# Designing a minibinder against a YceI-like protein

The target is a lipid/polyisoprenoid-binding YceI-like domain-containing protein from sordariomyceta.

Target sequence: MDFTGPEPKLTHIANMRVNLEPSISAGQTPAGIKQWFEISSGFITSPSPTASPQLSLKIQSGGGDYAGVHPEAGFLTLDVSMVAISDDNEFFKFSNTGYVKFDETTTGIITGDKEAKSTQFGGSEVVETVKVNTSSVTWGWLNFATLVGQGRLVVEDGVLVAIEMRLFQVEMKVV

Starting binder: GSSDEDDLSDEEFRELEKRAILLFFTVDALSRRIRRRRRRRGGRSDYSEEVAELEAELEELRALLRRRRR

This is the structural model for those sequences.
Amino acid sequence: MDFTGPEPKLTHIANMRVNLEPSISAGQTPAGIKQWFEISSGFITSPSPTASPQLSLKIQSGGGDYAGVHPEAGFLTLDVSMVAISDDNEFFKFSNTGYVKFDETTTGIITGDKEAKSTQFGGSEVVETVKVNTSSVTWGWLNFATLVGQGRLVVEDGVLVAIEMRLFQVEMKVV
Amino acid sequence: GSSDEDDLSDEEFRELEKRAILLFFTVDALSRRIRRRRRRRGGRSDYSEEVAELEAELEELRALLRRRRR
């Protein structure tokens, strides 16, 4: 069998900032150590001013990330549910799953180190698979897209305040 | 040069990371239980000394991990 073929492409389609409230510990549950990060606000926008059409979504409050802490595996698992609304009042449901790999930097952030610093895109491994559900005609293609996120954790004064994400479409048809 | 595949030092730091994470969530759980007991009993708790010792250990681990980031 020959599995030779062209590599898929990643296309940067959006930037996302998800503002977080301080975490609420669920403690040890049958599903493991869990943390709730309420989402207060944020935005999802096109990656450049030249993109057409332009995406401009406001993340609504009431969503959250029900994260799992896995010290032995060395990961924080992510489980995000949130709603965002466009200027035209179009509804977008985001369901993101993924992980943060524990390294020197992310461990400091998760354990509340007052000297913790933000990660950088491509520095610490912050990864999401993103699913979008929307009735938007203009953005209806997002319902069928395979989307991955390259993220970073944003820290201010030792406190995790946001996750920022560069969103990419995985394109299997490359010419 | 040496990078993400460094020797025992890298593995030792990964183990410290695991301990810091476990310790942080242990301290959080114990601290919540101590606050509940103080409200009901109005007195000192044996867990307060244990929590203080665990918090000191956590700060030592944080210090080691911070030096690695530098």
């Amino acid at each position: 069998m020959d599995f030779t073929g062209p590599e898929p492409k990643l296309t940067h389609i959006a930037n996302m900032r998800v503002n977080l409230e301080p975490s609420i510990s669920a403690g040890q549950t049958p599903a493991g150590i869990k943390q709730w990060f309420e989402i207060s606000s944020g935005f999802i926008t096109s990656p450049s001013p030249t993109a057409s059409p332009q995406l401009s979504l406001k993340i609504q409050s009431g969503g959250g990330d029900y994260a799992g802490v896995h010290p032995e595996a060395g990961f924080l698992t992510l489980d995000v549910s949130m709603v965002a609304i466009s200027d035209d009042n179009e509804f977008f449901k985001f369901s993101n799953t993924g992980y943060v790999k524990f390294d020197e930097t992310t461990t400091g952030i998760i354990t509340g180190d007052k000297e913790a610093k933000s990660t950088q895109f491509g520095g610490s491994e912050v990864v999401e698979t993103v699913k979008v559900n929307t009735s938007s005609v203009t953005w209806g293609w997002l319902n069928f897209a395979t989307l991955v996120g390259q993220g970073r954790l944003v820290v201010e004064d030792g406190v995790l305040v946001a996750i920022e994400m560069r969103l990419f479409q995985v394109e299997m048809k490359v010419v | 040069g040496s990078s993400d595949e460094d020797d025992l030092s890298d593995e030792e730091f990964r183990e410290l990371e695991k301990r810091a994470i476990l310790l942080f969530f242990t301290v959080d759980a114990l601290s919540r239980r101590i606050r509940r007991r103080r409200r009901r009993r109005g007195g000192r708790s044996d867990y307060s000394e244990e929590v203080a010792e665990l918090e000191a250990e956590l700060e030592e681990l944080r210090a080691l991990l911070r030096r690695r980031r530098r």

All structures and outcomes here come from computed predictions, with nothing measured.

Problem 1. How does the starting binder respond to K18P+D28M+R62F? Solution. The variant scores below the start, which remains the working design. Neither has a reliable placement on the target, so contacts cannot explain the difference, though proline may disrupt the binder's helix 2.

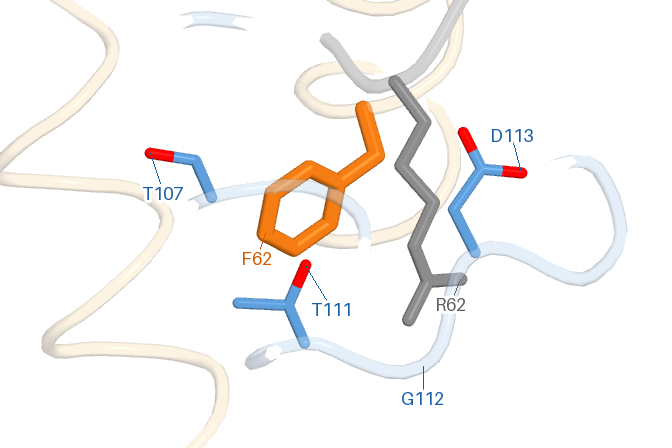
R62F is shown with the old side chain in gray, the new one in orange, and target residues T107, T111, G112 and D113 in blue. These views use one predicted model apiece and draw its polar contacts as dashes; only those that persist from model to model count as bonds in the text.

Problem 2. What does I21L, in helix 2, do? Solution. Predicted affinity increases, and this becomes the working design. The binder now has a well-defined placement, with L21 against the target's P71, F102, T107, I110 and T111. Both side chains are hydrophobic and equal in size, so leucine's shape, branching farther from the backbone, may suit this largely nonpolar patch better.

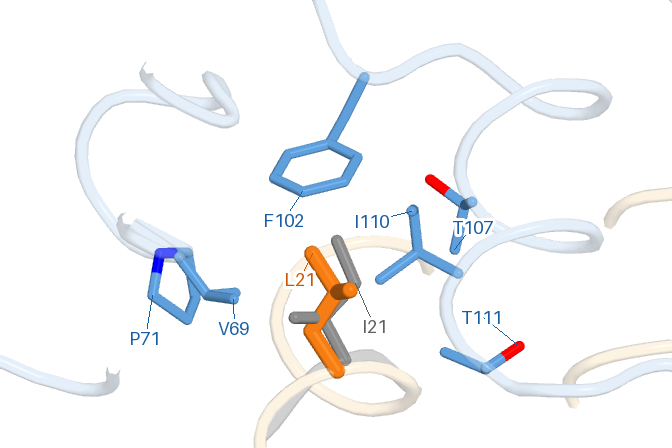
I21L is shown among target residues P71, F102, T107, I110 and T111.

Problem 3. How does E17Y+L21E+D28N, all in helix 2, compare with the working design? Solution. It scores far below and is discarded. Previously, E17 lay against the target's D103 and T107, L21 occupied the nonpolar patch, and D28 grazed target S25; now the binder cannot be placed reliably. Burying a charge at position 21 is a plausible cause, but that replacement is not tested alone.

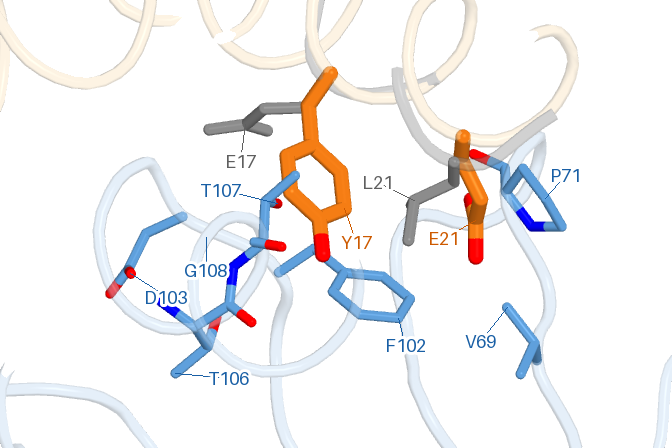
E17Y+L21E is laid onto the earlier design's pose, near target residues P71, F102, D103 and T107.

Problem 4. What follows from K18Y+R62N+R68Y? Solution. The modelled interface deteriorates sharply, and the variant is dropped. K18 had formed a salt bridge with target E72. In helix 3, R62 had hydrogen-bonded to the backbone of target T111, and R68 had rested on target E104. No clear placement survives, perhaps because three positive charges are removed near acidic target residues.

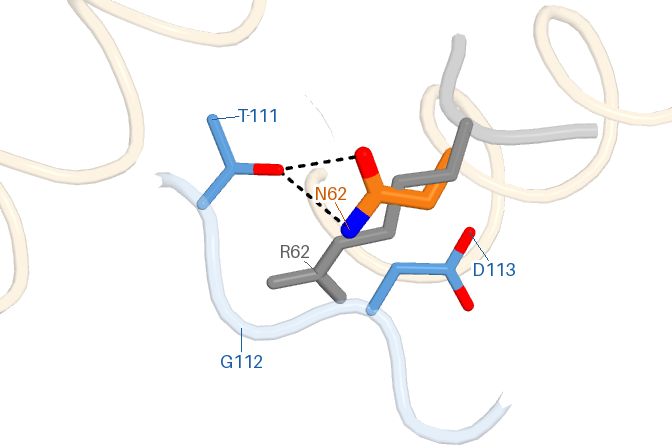
R62N is shown beside target residues T111, G112 and D113.

Problem 5. Where does F25Q+D28N+R68H rank? Solution. It scores below the working design, which stands. F25 had packed against the target's I33, Q35, V69 and I110, while D28 and R68 made smaller contacts; the variant's placement is uncertain. Trading an aromatic ring for polar glutamine probably costs packing, though the other replacements may contribute.

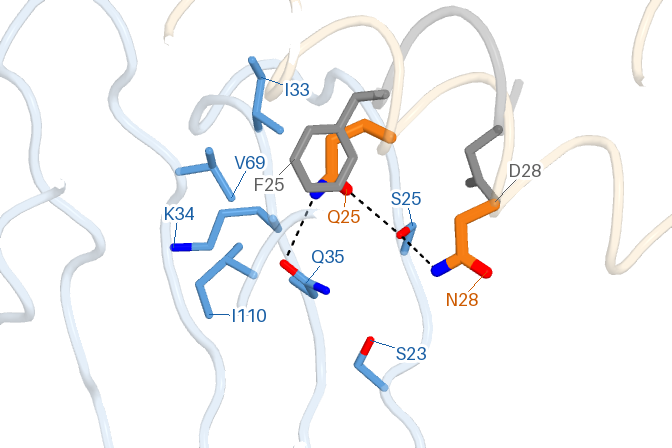
F25Q+D28N is shown with target residues S25, I33, Q35, V69 and I110.

Problem 6. What is the effect of E17H alone? Solution. It is predicted to be harmful and is not kept. Although E17 sat near the like charge of target E104, it hydrogen-bonded to that residue's backbone and lay against target D103 and T107. Histidine leaves the binder without a dependable placement, so removing the repulsion is apparently not enough.

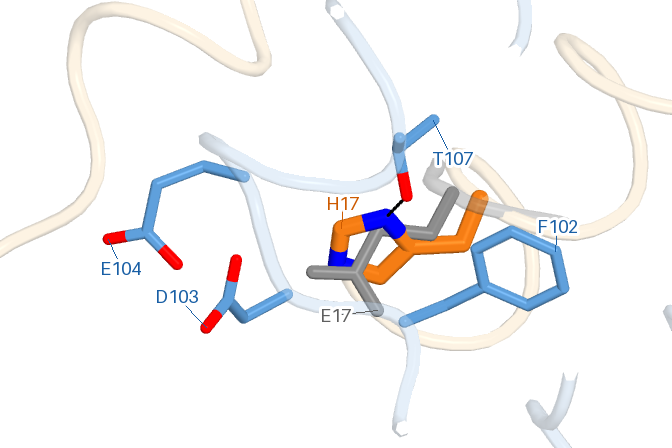
E17H is shown near target residues F102, D103, E104 and T107.

Problem 7. How does R32T+R62L+R68K fare? Solution. Predicted affinity decreases, so the working design stays. R32 had only brushed target S25, whereas R62 had bonded to target T111 and R68 had leaned on target E104. The new placement is unresolved. Leucine's side chain cannot hydrogen-bond, which makes R62L a reasonable but unproven suspect.

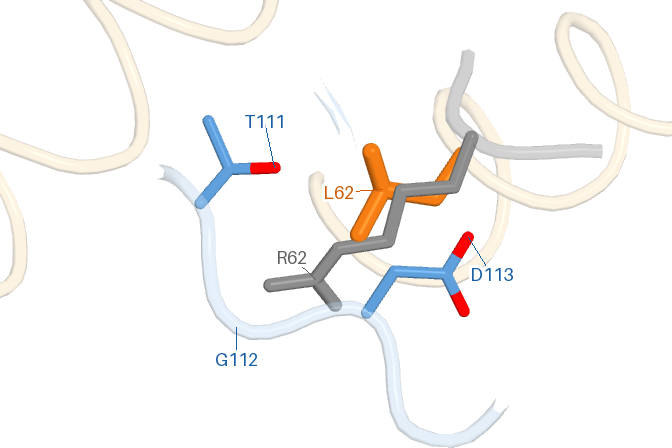
R62L is shown with target residues T111, G112 and D113.

Problem 8. What happens with R69A, near the end of helix 3? Solution. It is predicted to be harmless, scoring about the same, and is not adopted. Arginine only skimmed target E104, and alanine skims target E104 and T105. The long charged side chain seems dispensable.

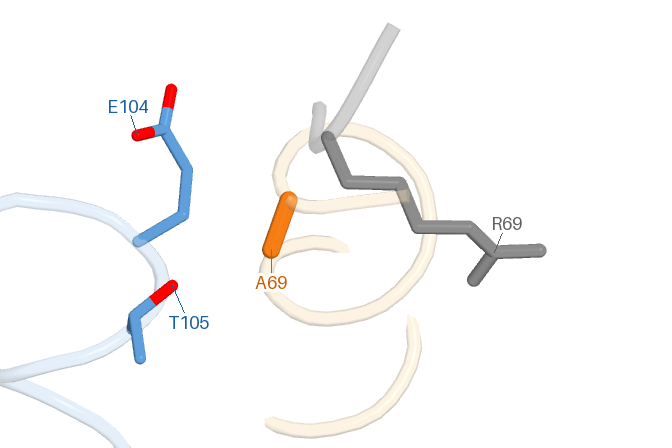
R69A is shown beside target residues E104 and T105.

Problem 9. What does the charge reversal R62E do? Solution. The modelled interface deteriorates, and R62 is retained. Arginine bonded to the backbone of target T111 and lay against target D113, while the variant has no trustworthy placement. Glutamate cannot donate such a hydrogen bond and is probably repelled by D113.

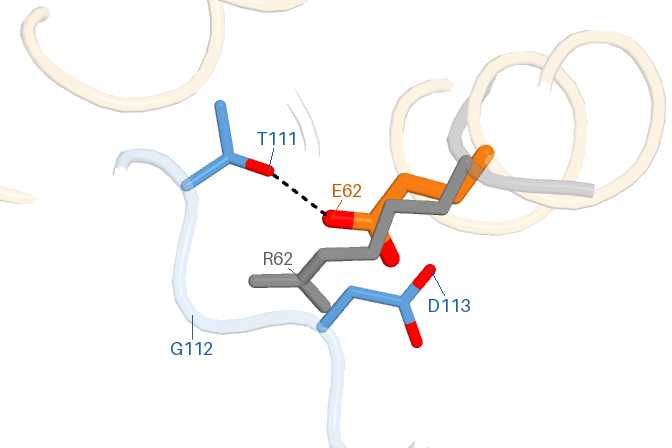
R62E is shown near target residues T111, G112 and D113.

Problem 10. How does A20T+F24M+R69M compare? Solution. This variant scores below the working design and is set aside. A20 had lightly touched target T107 and T111, F24 had packed against T111, and R69 had grazed target E104. With the new placement uncertain, crowding at position 20 and loss of the ring at 24 are both possible explanations.

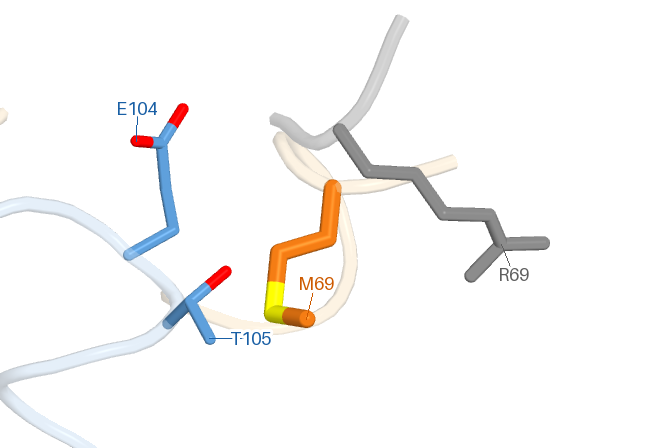
R69M is shown with target residues E104 and T105.

Problem 11. What comes of R66H, in helix 3? Solution. Predicted affinity decreases, and arginine stays. R66 formed salt bridges with the target's D113 and E115, whereas the variant settles into no clear position. Histidine, shorter and mostly neutral, is probably a poor partner for this acidic pair.

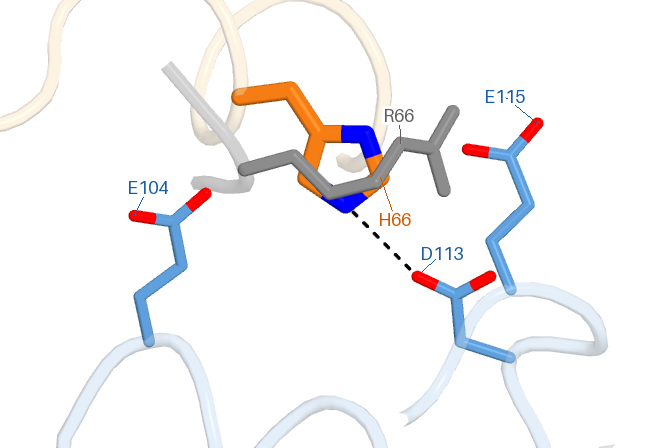
R66H is shown with target residues E104, D113 and E115.

Problem 12. How does D28E, in helix 2, affect the design? Solution. The modelled interface improves, and the replacement is carried forward. D28 scarcely reached target S25, but E28 hydrogen-bonds to it, presumably thanks to its extra methylene group. Elsewhere, the binder's R66 gains packing against target D113.

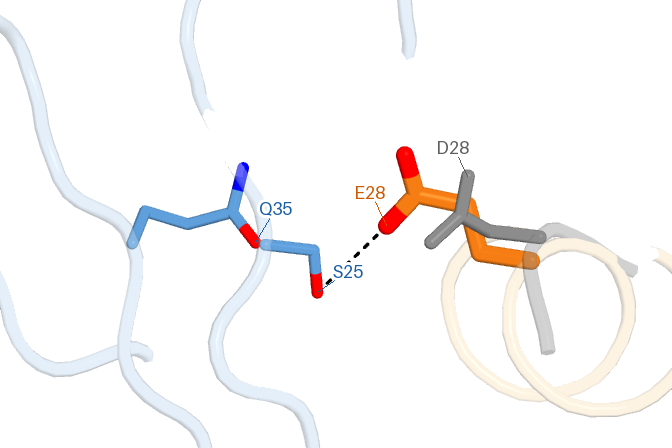
D28E is shown near target residues S25 and Q35.

Problem 13. What is the result of R62H? Solution. It is predicted to be helpful and joins the working design. H62 preserves the hydrogen bond to the backbone of target T111 and the contact with target D113, and adds a hydrogen bond to T111's side chain. Meanwhile, the binder's F25 loses contact with target I110. Histidine can both donate and accept hydrogen bonds, and its compact ring may fit T111 in a way that arginine and glutamate do not.

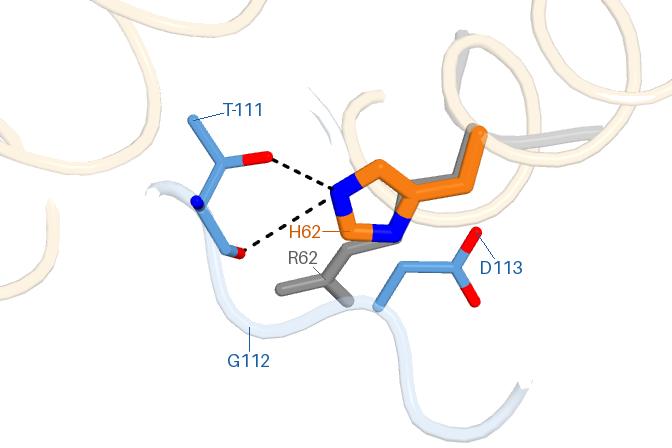
R62H is shown beside target residues T111, G112 and D113.

Problem 14. Where does E17I+L22I+F25Y, all in helix 2, rank? Solution. It scores above the working design and takes its place. I17 gives up the backbone hydrogen bond to target E104 but escapes that residue's charge, and adds target F102 to its contacts with D103 and T107. Such nonpolar packing may be what histidine lacked here. I22 rests on target P71 as leucine did. Y25 keeps the ring against target I33, Q35 and V69 and adds a hydrogen bond to Q35. The binder's F13 also comes against target E104. Positions 17 and 25 both offer plausible gains, but their effects cannot be separated.

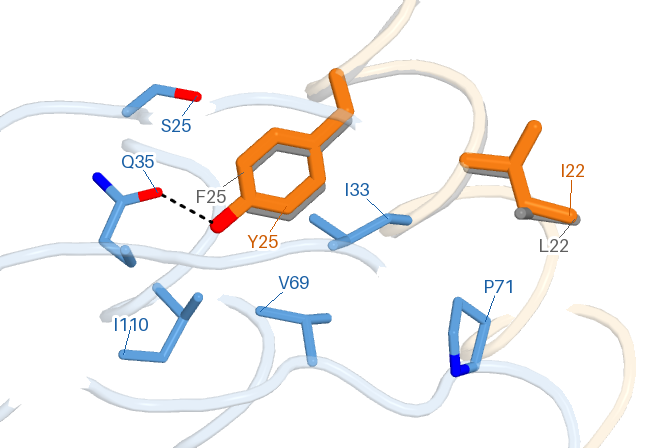
L22I+F25Y is shown with target residues I33, Q35, V69 and P71.

Problem 15. What does F13A+V27I+R69A do? Solution. Predicted affinity increases, and all three replacements are kept. A13 only grazes target E104, where F13 had packed. Position 27 has no consistent target contact before or after. R69 has none at this stage either, while A69 brushes target E104 and T105. These contacts do not explain the gain, which may be indirect: the binder's R68 gains a salt bridge with target E104, and its R66 settles against target D113.

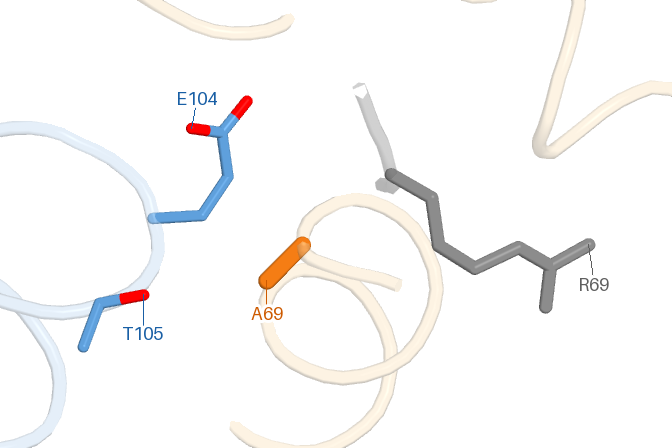
R69A is shown near target residues E104 and T105.

Problem 16. How does Y25F+R33E+L64A fare? Solution. It scores about level with the working design, which is retained. F25 loses the hydrogen bond to target Q35 but still lies against target I33, Q35 and V69. Binder positions 33 and 64 make no lasting target contact in either form. The ring may matter more than the hydroxyl, unless the other replacements mask a loss.

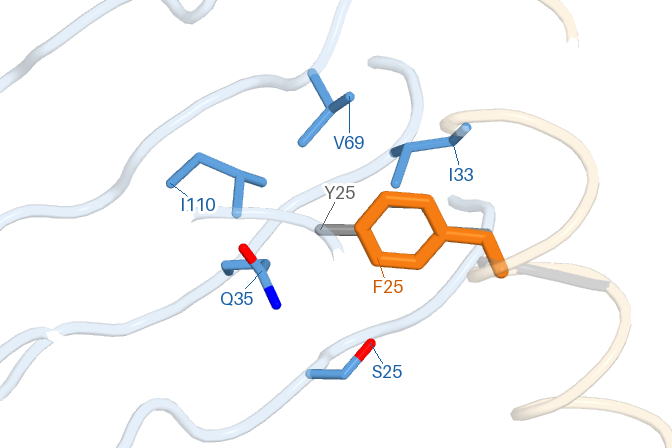
Y25F is shown among target residues I33, Q35 and V69.

Problem 17. What happens with K18R, in helix 2? Solution. Predicted affinity is essentially unchanged, and K18 stays. Arginine keeps the contact with target P71 and the salt bridge with target E72, though it no longer packs against E72. Either positive side chain appears to serve.

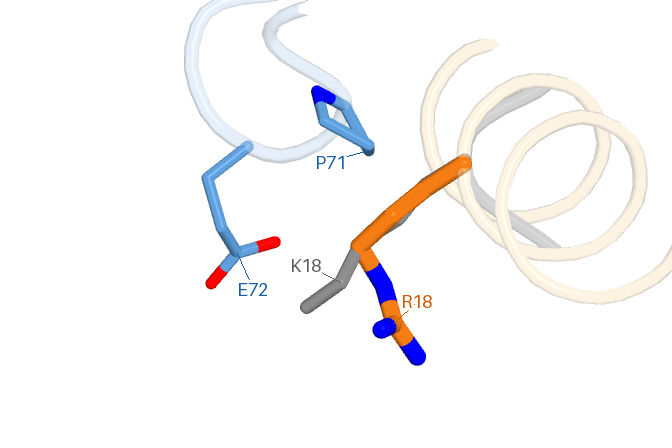
K18R is shown beside target residues P71 and E72.

The best design is variant 15, which carries F13A+E17I+I21L+L22I+F25Y+V27I+D28E+R62H+R69A. It scores far above the start and has a confidently predicted interface.

Final binder: GSSDEDDLSDEEARELIKRALILFYTIEALSRRIRRRRRRRGGRSDYSEEVAELEAELEELHALLRRRAR

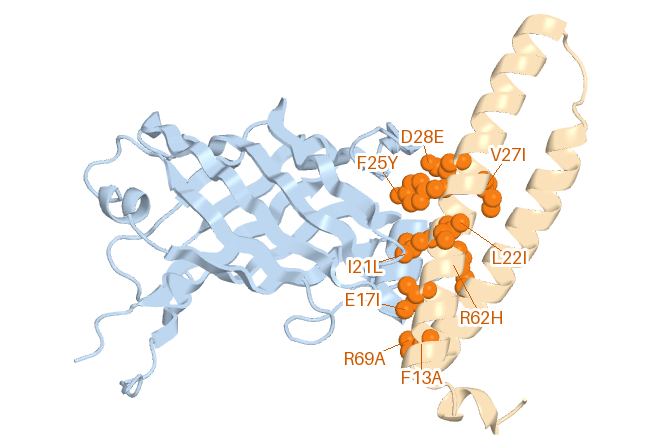
The whole final complex is shown with the target in pale blue, the binder in pale orange, and side chains that differ from the start as orange spheres.

The predictions favor a binder whose helix 2 lays nonpolar side chains across the target's P71, F102, T107 and T111. Leucine at binder position 21 has the most direct support, and I17, I22 and F24 surround it. Nearby, the favored designs have an aromatic ring at 25 against target I33, Q35 and V69, lysine or arginine at 18 for target E72, and glutamate at 28 to reach target S25.

On helix 3, the predictions favor histidine at 62 for hydrogen bonds to target T111, and arginine at 66 for target D113 and E115. The binder's L65 rests on target E104 and T107, and its R68 pairs with E104, though neither is tested alone. Alanine suffices at 69. The clearest things to avoid are glutamate at 62 and histidine at 17 or 66. Less certainly, since the evidence comes from combined replacements, the predictions also disfavor a charge at 21, loss of the ring at 24 or 25, and removal of several positive charges that face the target's acidic residues.